Side-chain changes in a nanobody designed against YbgF

The target is the Tol-pal system protein YbgF from a Gemmatimonadota bacterium, possibly a single domain of it: MDTSRGGAGVPVGPSGNPAGPGPEQMYDLAYQQYRASRYGTARLGFREFLRLFPTNERAPDALYFIGESLAGENADSAAAVYQQVVKTYPTSPRAPAALYKLGFLAEQRGNKAGARTYYARVIADYPRAPEANLARDKLQRLGR

The starting nanobody, numbered sequentially and not by an antibody scheme, is: EVQLVESGGGLVQAGGSLRLSCVASGIDISNRIMAWYRQPPGNERDWVATISSDGTSYADSVKGRFTVSRDNAKNTLYLQMNSLEPEDTATYYCWDFRDSIWGQGTLVTVSS

The predicted pose of the binder on its target:
Amino acid sequence: MDTSRGGAGVPVGPSGNPAGPGPEQMYDLAYQQYRASRYGTARLGFREFLRLFPTNERAPDALYFIGESLAGENADSAAAVYQQVVKTYPTSPRAPAALYKLGFLAEQRGNKAGARTYYARVIADYPRAPEANLARDKLQRLGR
Amino acid sequence: EVQLVESGGGLVQAGGSLRLSCVASGIDISNRIMAWYRQPPGNERDWVATISSDGTSYADSVKGRFTVSRDNAKNTLYLQMNSLEPEDTATYYCWDFRDSIWGQGTLVTVSS
């Protein structure tokens, strides 16, 4: 019997789950909306996932893709979400990705000093992550 | 479902050449940040090359010998490896930054 709070990957009971799809199905539905560029719908789905399954292994991914869903519409909101990923899930593979995206957003907004600071943080805090190599390349291209 | 599938690995003599392919499905690789990594036997995964809209970059150990490229029509990332050395023996992985996806790898063995 599955004793996990917030549900596991397999539905339990005669109706499946008490109020709707389990965490895997709910995450996948939101991700499908994100892939289809339906960013508003995707954000609603990921926020509901996080509300129902806040300790699920995909929680860092869900929060990260809320940031990705905002990046083209509202850079300030996207940055706030990326900062939340780094603060809330510092050991997740999404943390170096979010930190890199903060650097990228700062760069796109003309804030070269801020971008360099974020990229340097990727390297310092996540030296073995793939994003550290991207950050090193960015720092080289931006100059010292 | 989003997948990256590497192929083209195998046994090659030192000084030889090999081209690796990474076929993507479920995503469009155009203008994405993508990279090749390799994991030598008994070692950690090391960066090899990156391709992005800003161009390409290479680890010092492979500069001048390896070339990363992509064919958007085939949705495929390539790694052309020339002048192979025994130290290039590793499992090679492709990686996509946007979705943070790794392939399962393809083994390259370079013999003396």

All structures here are predicted, and every effect comes from comparing computed interfaces, with nothing measured.

The first trial makes the change F97I, and the result is expected to be a much weaker binder than the starting design. Phe97, in the binder's CDR3 loop, lies against the target's Ala97, Tyr100, Lys101, Glu131 and Leu134. With isoleucine the binder cannot be placed reliably. A short, branched side chain probably cannot cover the helical surface that the flat ring spans. The starting sequence remains the working design.

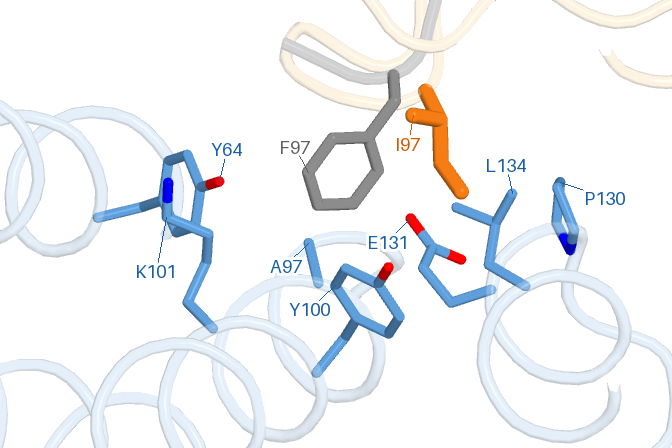
F97I overlaid on the earlier pose, with the old side chain gray, the new one orange, and target residues including Tyr100, Lys101 and Leu134 blue. In every panel, a dashed line is a polar contact in that particular model; some don't hold up in repeat predictions, and the text doesn't count them.

Next comes S57M, which is expected to give a weaker binder. Ser57, in CDR2, only grazes the target's Asp137, and the methionine variant has no dependable pose. One reading is that a greasy side chain offers little to a charged carboxylate. Serine stays.

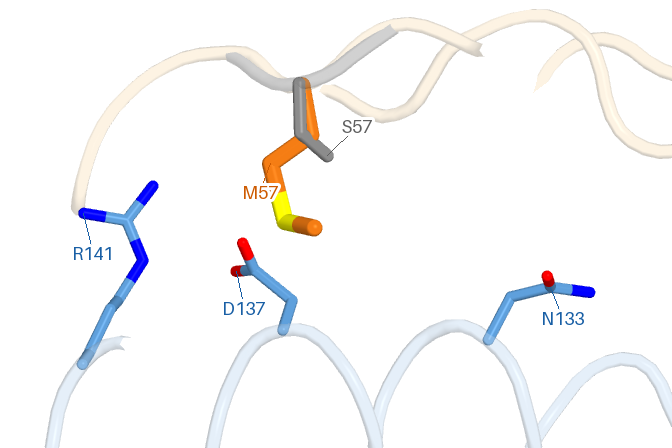
S57M overlaid on the earlier pose, near target Asn133, Asp137 and Arg141.

With G26W+S57N+W95I, a much weaker binder is expected. In the working design, the backbone of Gly26 hydrogen bonds to target Arg35, Ser57 sits by target Asp137, and Trp95 rests on target Pro130, Glu131 and Leu134. The new contacts are uncertain. Losing the broad tryptophan ring is a plausible cause, although the three changes cannot be separated.

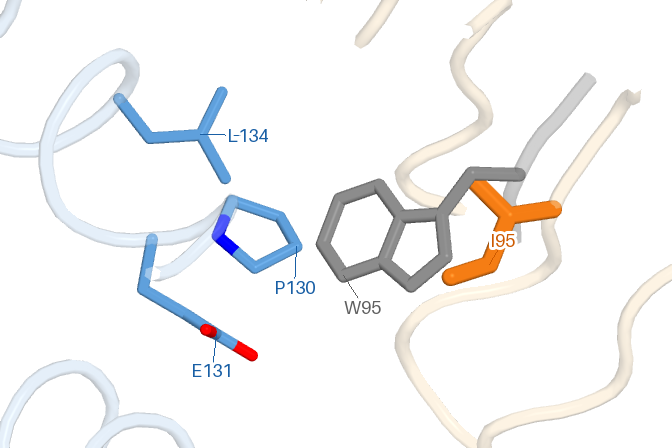
W95I with target Pro130, Glu131 and Leu134.

The combination G26S+G55I+S100G is expected to be a far weaker binder. Besides the backbone bond from Gly26, the original residues make only glancing contacts, Gly55 with target Arg141 and Ser100 with target Arg94. These explain little, and no reliable pose emerges. Glycine permits backbone angles that other residues resist, so removing two and adding one may disturb the loops.

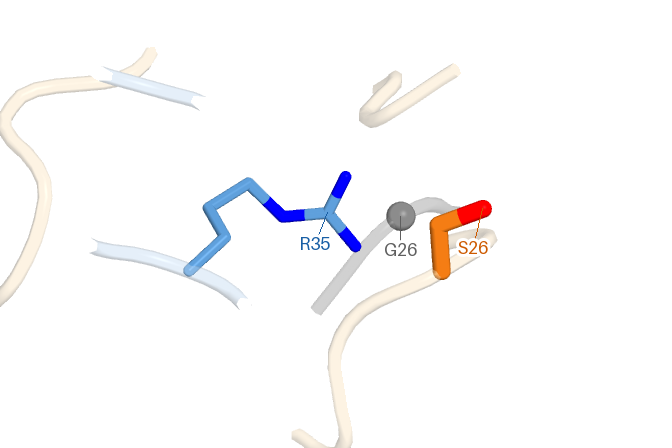
G26S beside target Arg35.

For I33V+D54S+F97V, the expectation is a much weaker binder. The binder's Ile33 leans on target Leu134, while its Asp54 forms a salt bridge with target Lys138 and meets target Arg141 through packing and a backbone hydrogen bond. The variant's placement is unresolved. All three side chains shrink, and the loss of the Phe97 ring might be enough by itself, judging from F97I.

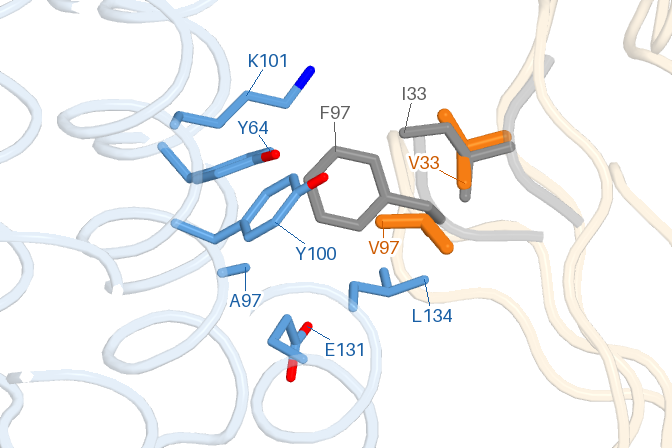
F97V and I33V with target Ala97, Tyr100, Lys101 and Leu134.

Trying G55Y+R98V+D99F yields what is expected to be a weaker binder. Before the changes, the binder's Asp99 hydrogen bonds to target Tyr31, and its Arg98 brushes target Tyr34, Tyr64, Phe65, Glu68 and Arg94. A phenylalanine side chain cannot keep that hydrogen bond, which may contribute, but there is no trustworthy pose to confirm it.

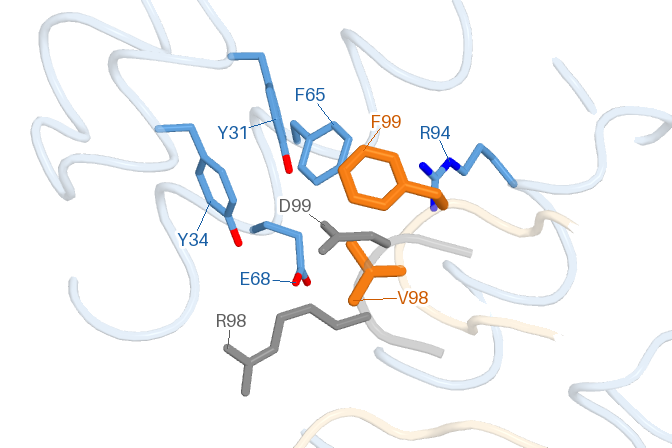
R98V and D99F among target Tyr31, Tyr34, Phe65, Glu68 and Arg94.

The variant I33K+F97Y+R98G is expected to be a much weaker binder. It puts a charge where Ile33 meets target Leu134, adds a hydroxyl to the closely surrounded Phe97 ring, and probably makes CDR3 more flexible. Any of these could be costly, and without a settled pose none can be singled out.

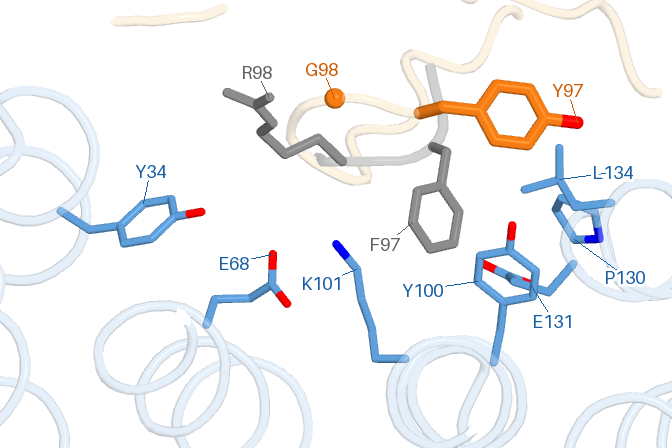
F97Y and R98G with target Tyr34, Glu68, Tyr100, Lys101 and Leu134.

After D54N+R98L+S100A, the binder is expected to be about as strong as before. Asn54 gives up the salt bridge to target Lys138 and the contacts with target Arg141. Leu98 settles against target Phe65 and Glu68 and bonds through its backbone to target Arg94, which Ala100 just skims, as the serine does. Gains and losses may cancel. The working design is still the starting sequence.

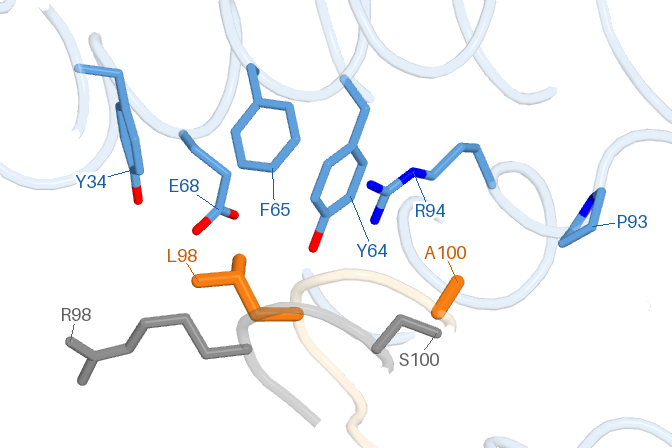
R98L and S100A near target Phe65, Glu68, Pro93 and Arg94.

From D54Y+F97L+S100V comes what is expected to be a far weaker binder. Tyrosine removes the charge that pairs the binder's Asp54 with target Lys138, leucine replaces the ring lying on target Tyr100 and Leu134, and valine adds bulk near target Arg94. The new pose is in doubt. The result fits a need for phenylalanine at binder position 97, though it does not isolate it, and none of the changes is kept.

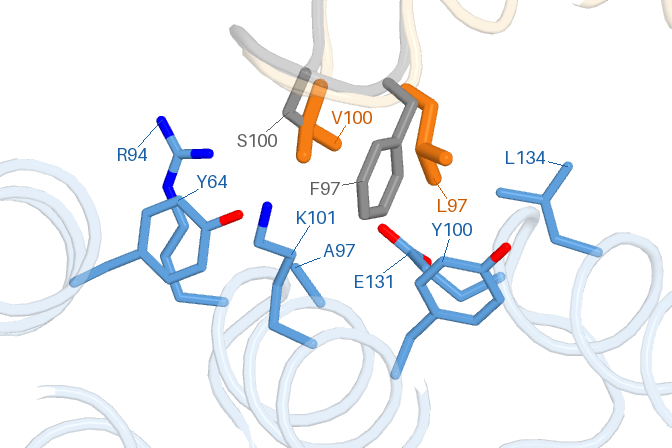
F97L and S100V overlaid on the earlier pose, with target Arg94, Tyr100, Lys101 and Leu134.

The single change S57R is expected to make a much stronger binder. Where serine hardly reaches target Asp137, arginine lies against it, forms a salt bridge with it and hydrogen bonds to target Gln140, though it also approaches the positive target Arg141. Elsewhere, the binder's Asp54 switches its salt bridge from target Lys138 to Arg141, and its Tyr37 loses a hydrogen bond to the backbone of target Pro130. Since methionine does not help here, the benefit probably depends on charge as well as reach. S57R enters the working design.

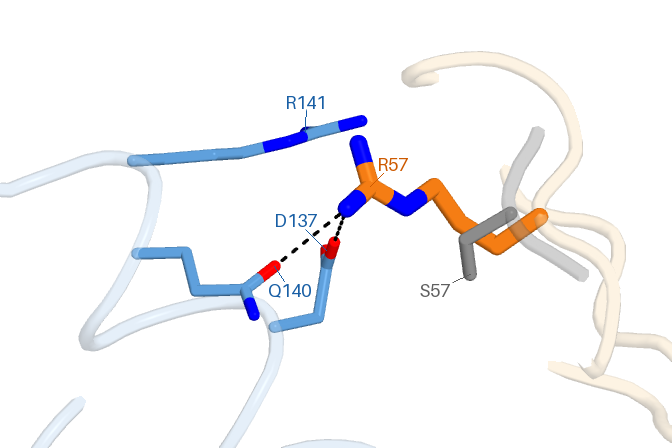
S57R with target Asp137, Gln140 and Arg141.

In CDR3, F97W+D99F+S100T is expected to give a much weaker binder than the new working design. There, the binder's Asp99 hydrogen bonds to target Tyr31 and, through its backbone, to target Arg94, while Ser100 skims target Pro93 and Arg94. The variant cannot be positioned with confidence. Tryptophan may be too large for the space Phe97 fills, and Phe99 lacks a polar group for target Tyr31. These changes are dropped.

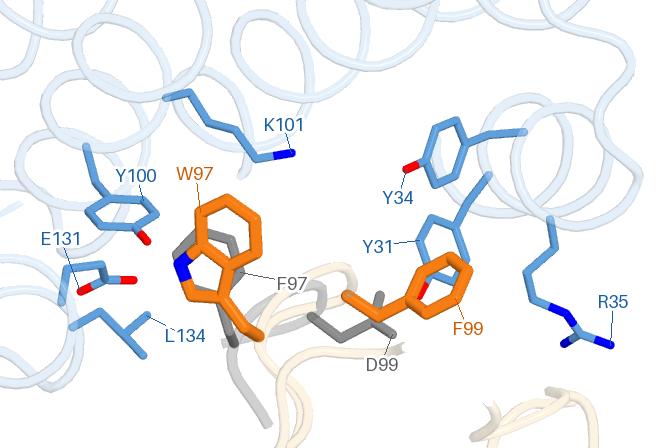
F97W and D99F with target Tyr31, Tyr34, Tyr100, Lys101 and Leu134.

With R57D, the design is expected to be a far weaker binder. The arginine that bonds to target Asp137 and Gln140 becomes a short acidic residue, and no dependable pose remains. Two carboxylates would probably face and repel each other, which supports the idea that charge matters here. Arg57 stays.

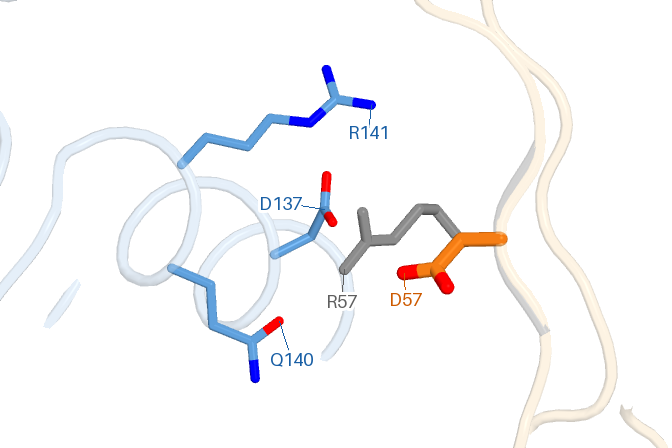
R57D overlaid on the earlier pose, beside target Asp137, Gln140 and Arg141.

The variant I27L+R32N+R98Q is expected to be a stronger binder. In CDR1, Leu27 brushes target Tyr31 as well as the Arg35 that isoleucine grazes, and position 32 has no consistent target contact either way. Gln98 keeps the backbone hydrogen bond to target Arg94 that Arg98 makes in the working design. These local contacts hardly explain the gain, though the binder's Asp54 does recover its salt bridge with target Lys138. All three changes are carried forward.

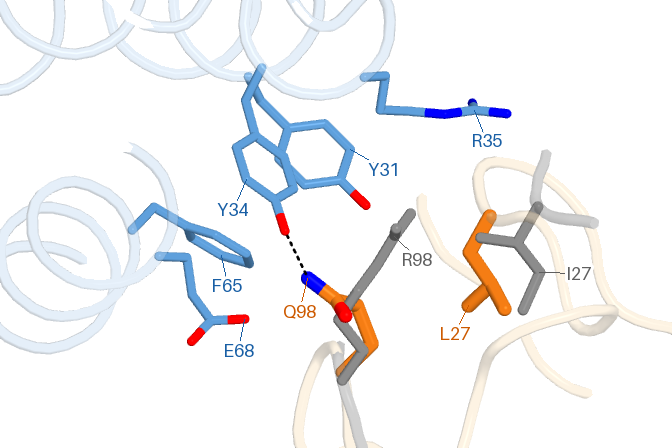
R98Q and I27L with target Tyr31, Tyr34, Arg35, Phe65 and Glu68.

For I33W+T50M+S100R, a stronger binder is expected. Trp33 lies on target Tyr100, Lys101 and Phe104, whereas isoleucine leans on target Leu134. In CDR2, Met50 rests against that leucine, which threonine scarcely reaches. Arg100 turns serine's glancing contacts into packing against target Pro93 and Arg94 and a salt bridge with target Glu131. The larger side chains plausibly cover more of the target, but their shares of the gain are unknown.

Other contacts adjust too. Target Arg35 now hydrogen bonds to the binder's Asn32 and Asp28 backbone instead of Gly26, and the binder's Tyr37 trades its bond to target Asn133 for one to the backbone of target Pro130. The three changes join the working design.

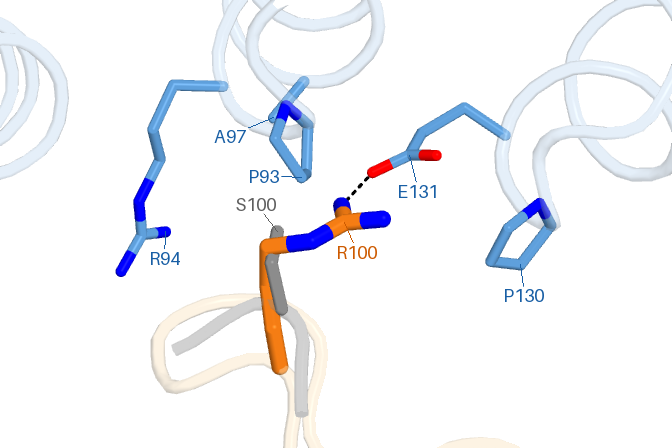
S100R with target Pro93, Arg94 and Glu131.

Making D28N+W33E+R57V produces what is expected to be a much weaker binder. The pose shifts. Asn28 loses the backbone bond to target Arg35, and Glu33 keeps none of the tryptophan's packing. Arg57, which in the working design pairs with target Asp137 and hydrogen bonds to target Tyr100, gives way to a valine resting on target Asn133 and Leu134. The binder's Tyr58 also loses its backbone bond to target Arg141. Removing both an aromatic surface and a salt bridge is a likely explanation, and the working design is unchanged.

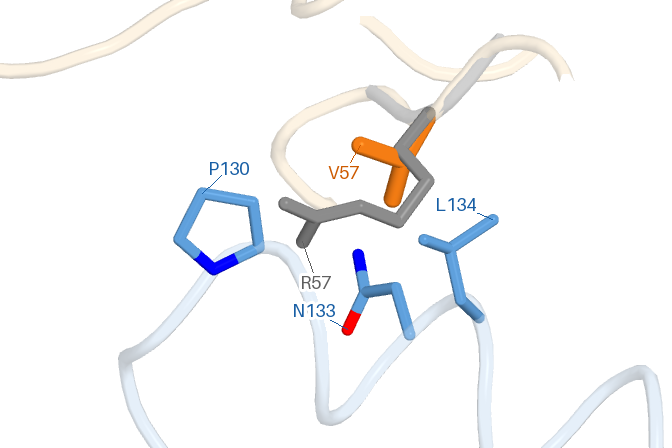
R57V with the earlier binder overlaid on the new pose, near target Pro130, Asn133 and Leu134.

The combination W33L+F97N+R100M is expected to be a far weaker binder. It removes the two binder rings that lie on target Tyr100 and Lys101, along with the charge that pairs with target Glu131. Any of these losses could matter, and the variant's placement is too uncertain to say more. The changes are not kept.

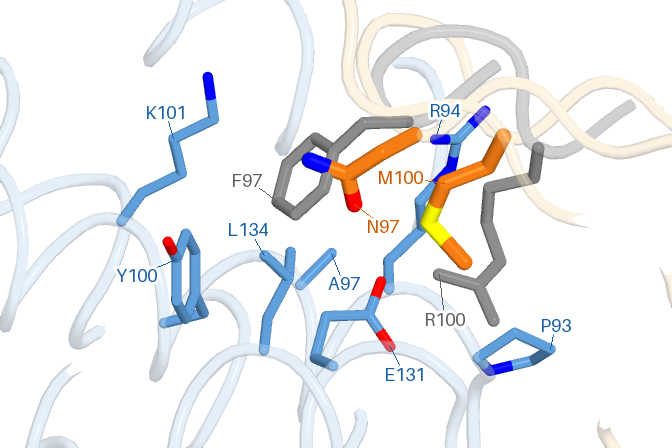
R100M and F97N with target Pro93, Arg94, Tyr100, Glu131 and Leu134.

The best design overall carries I27L+R32N+I33W+T50M+S57R+R98Q+S100R. It has a confidently predicted interface and is expected to be a much stronger binder than the start. Its sequence is: EVQLVESGGGLVQAGGSLRLSCVASGLDISNNWMAWYRQPPGNERDWVAMISSDGTRYADSVKGRFTVSRDNAKNTLYLQMNSLEPEDTATYYCWDFQDRIWGQGTLVTVSS

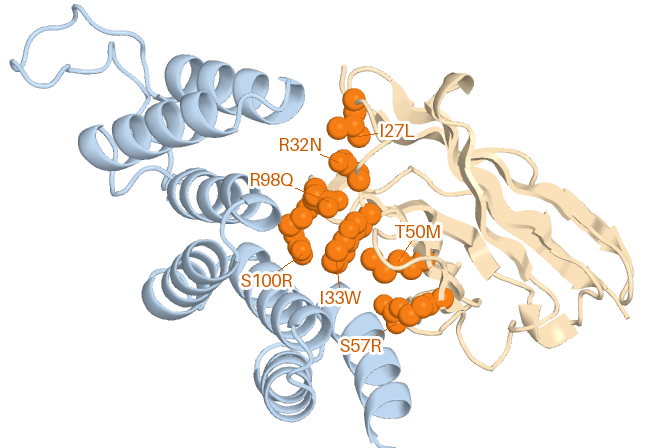
The whole final complex, with the target pale blue, the binder pale orange and the side chains that differ from the start as orange spheres.

Against this target, the predictions favor an aromatic center surrounded by matched charges. Binder position 97 is best as phenylalanine, lying among target Ala97, Tyr100, Lys101, Glu131 and Leu134. Every variant that replaces it, even with another aromatic residue, is expected to be much weaker, though only isoleucine is tested alone. Around it, the binder's Trp33, Met50 and Trp95 extend the packing, and framework residues Tyr37, Trp47 and Trp102 cover the target helix from Pro130 to Asp137.

The clearest charge preference is for arginine at binder position 57, opposite target Asp137. The favored design also pairs the binder's Arg100, Asp54 and Glu44 with target Glu131, Lys138 and Arg128, respectively, and bonds its Asp99 to target Tyr31, although none of these is tested in isolation. Binder position 98, which bonds through its backbone, appears more tolerant. The predictions argue against replacing Phe97, against an acidic or greasy side chain at 57 and, less certainly, against giving up the large rings at 33 and 95.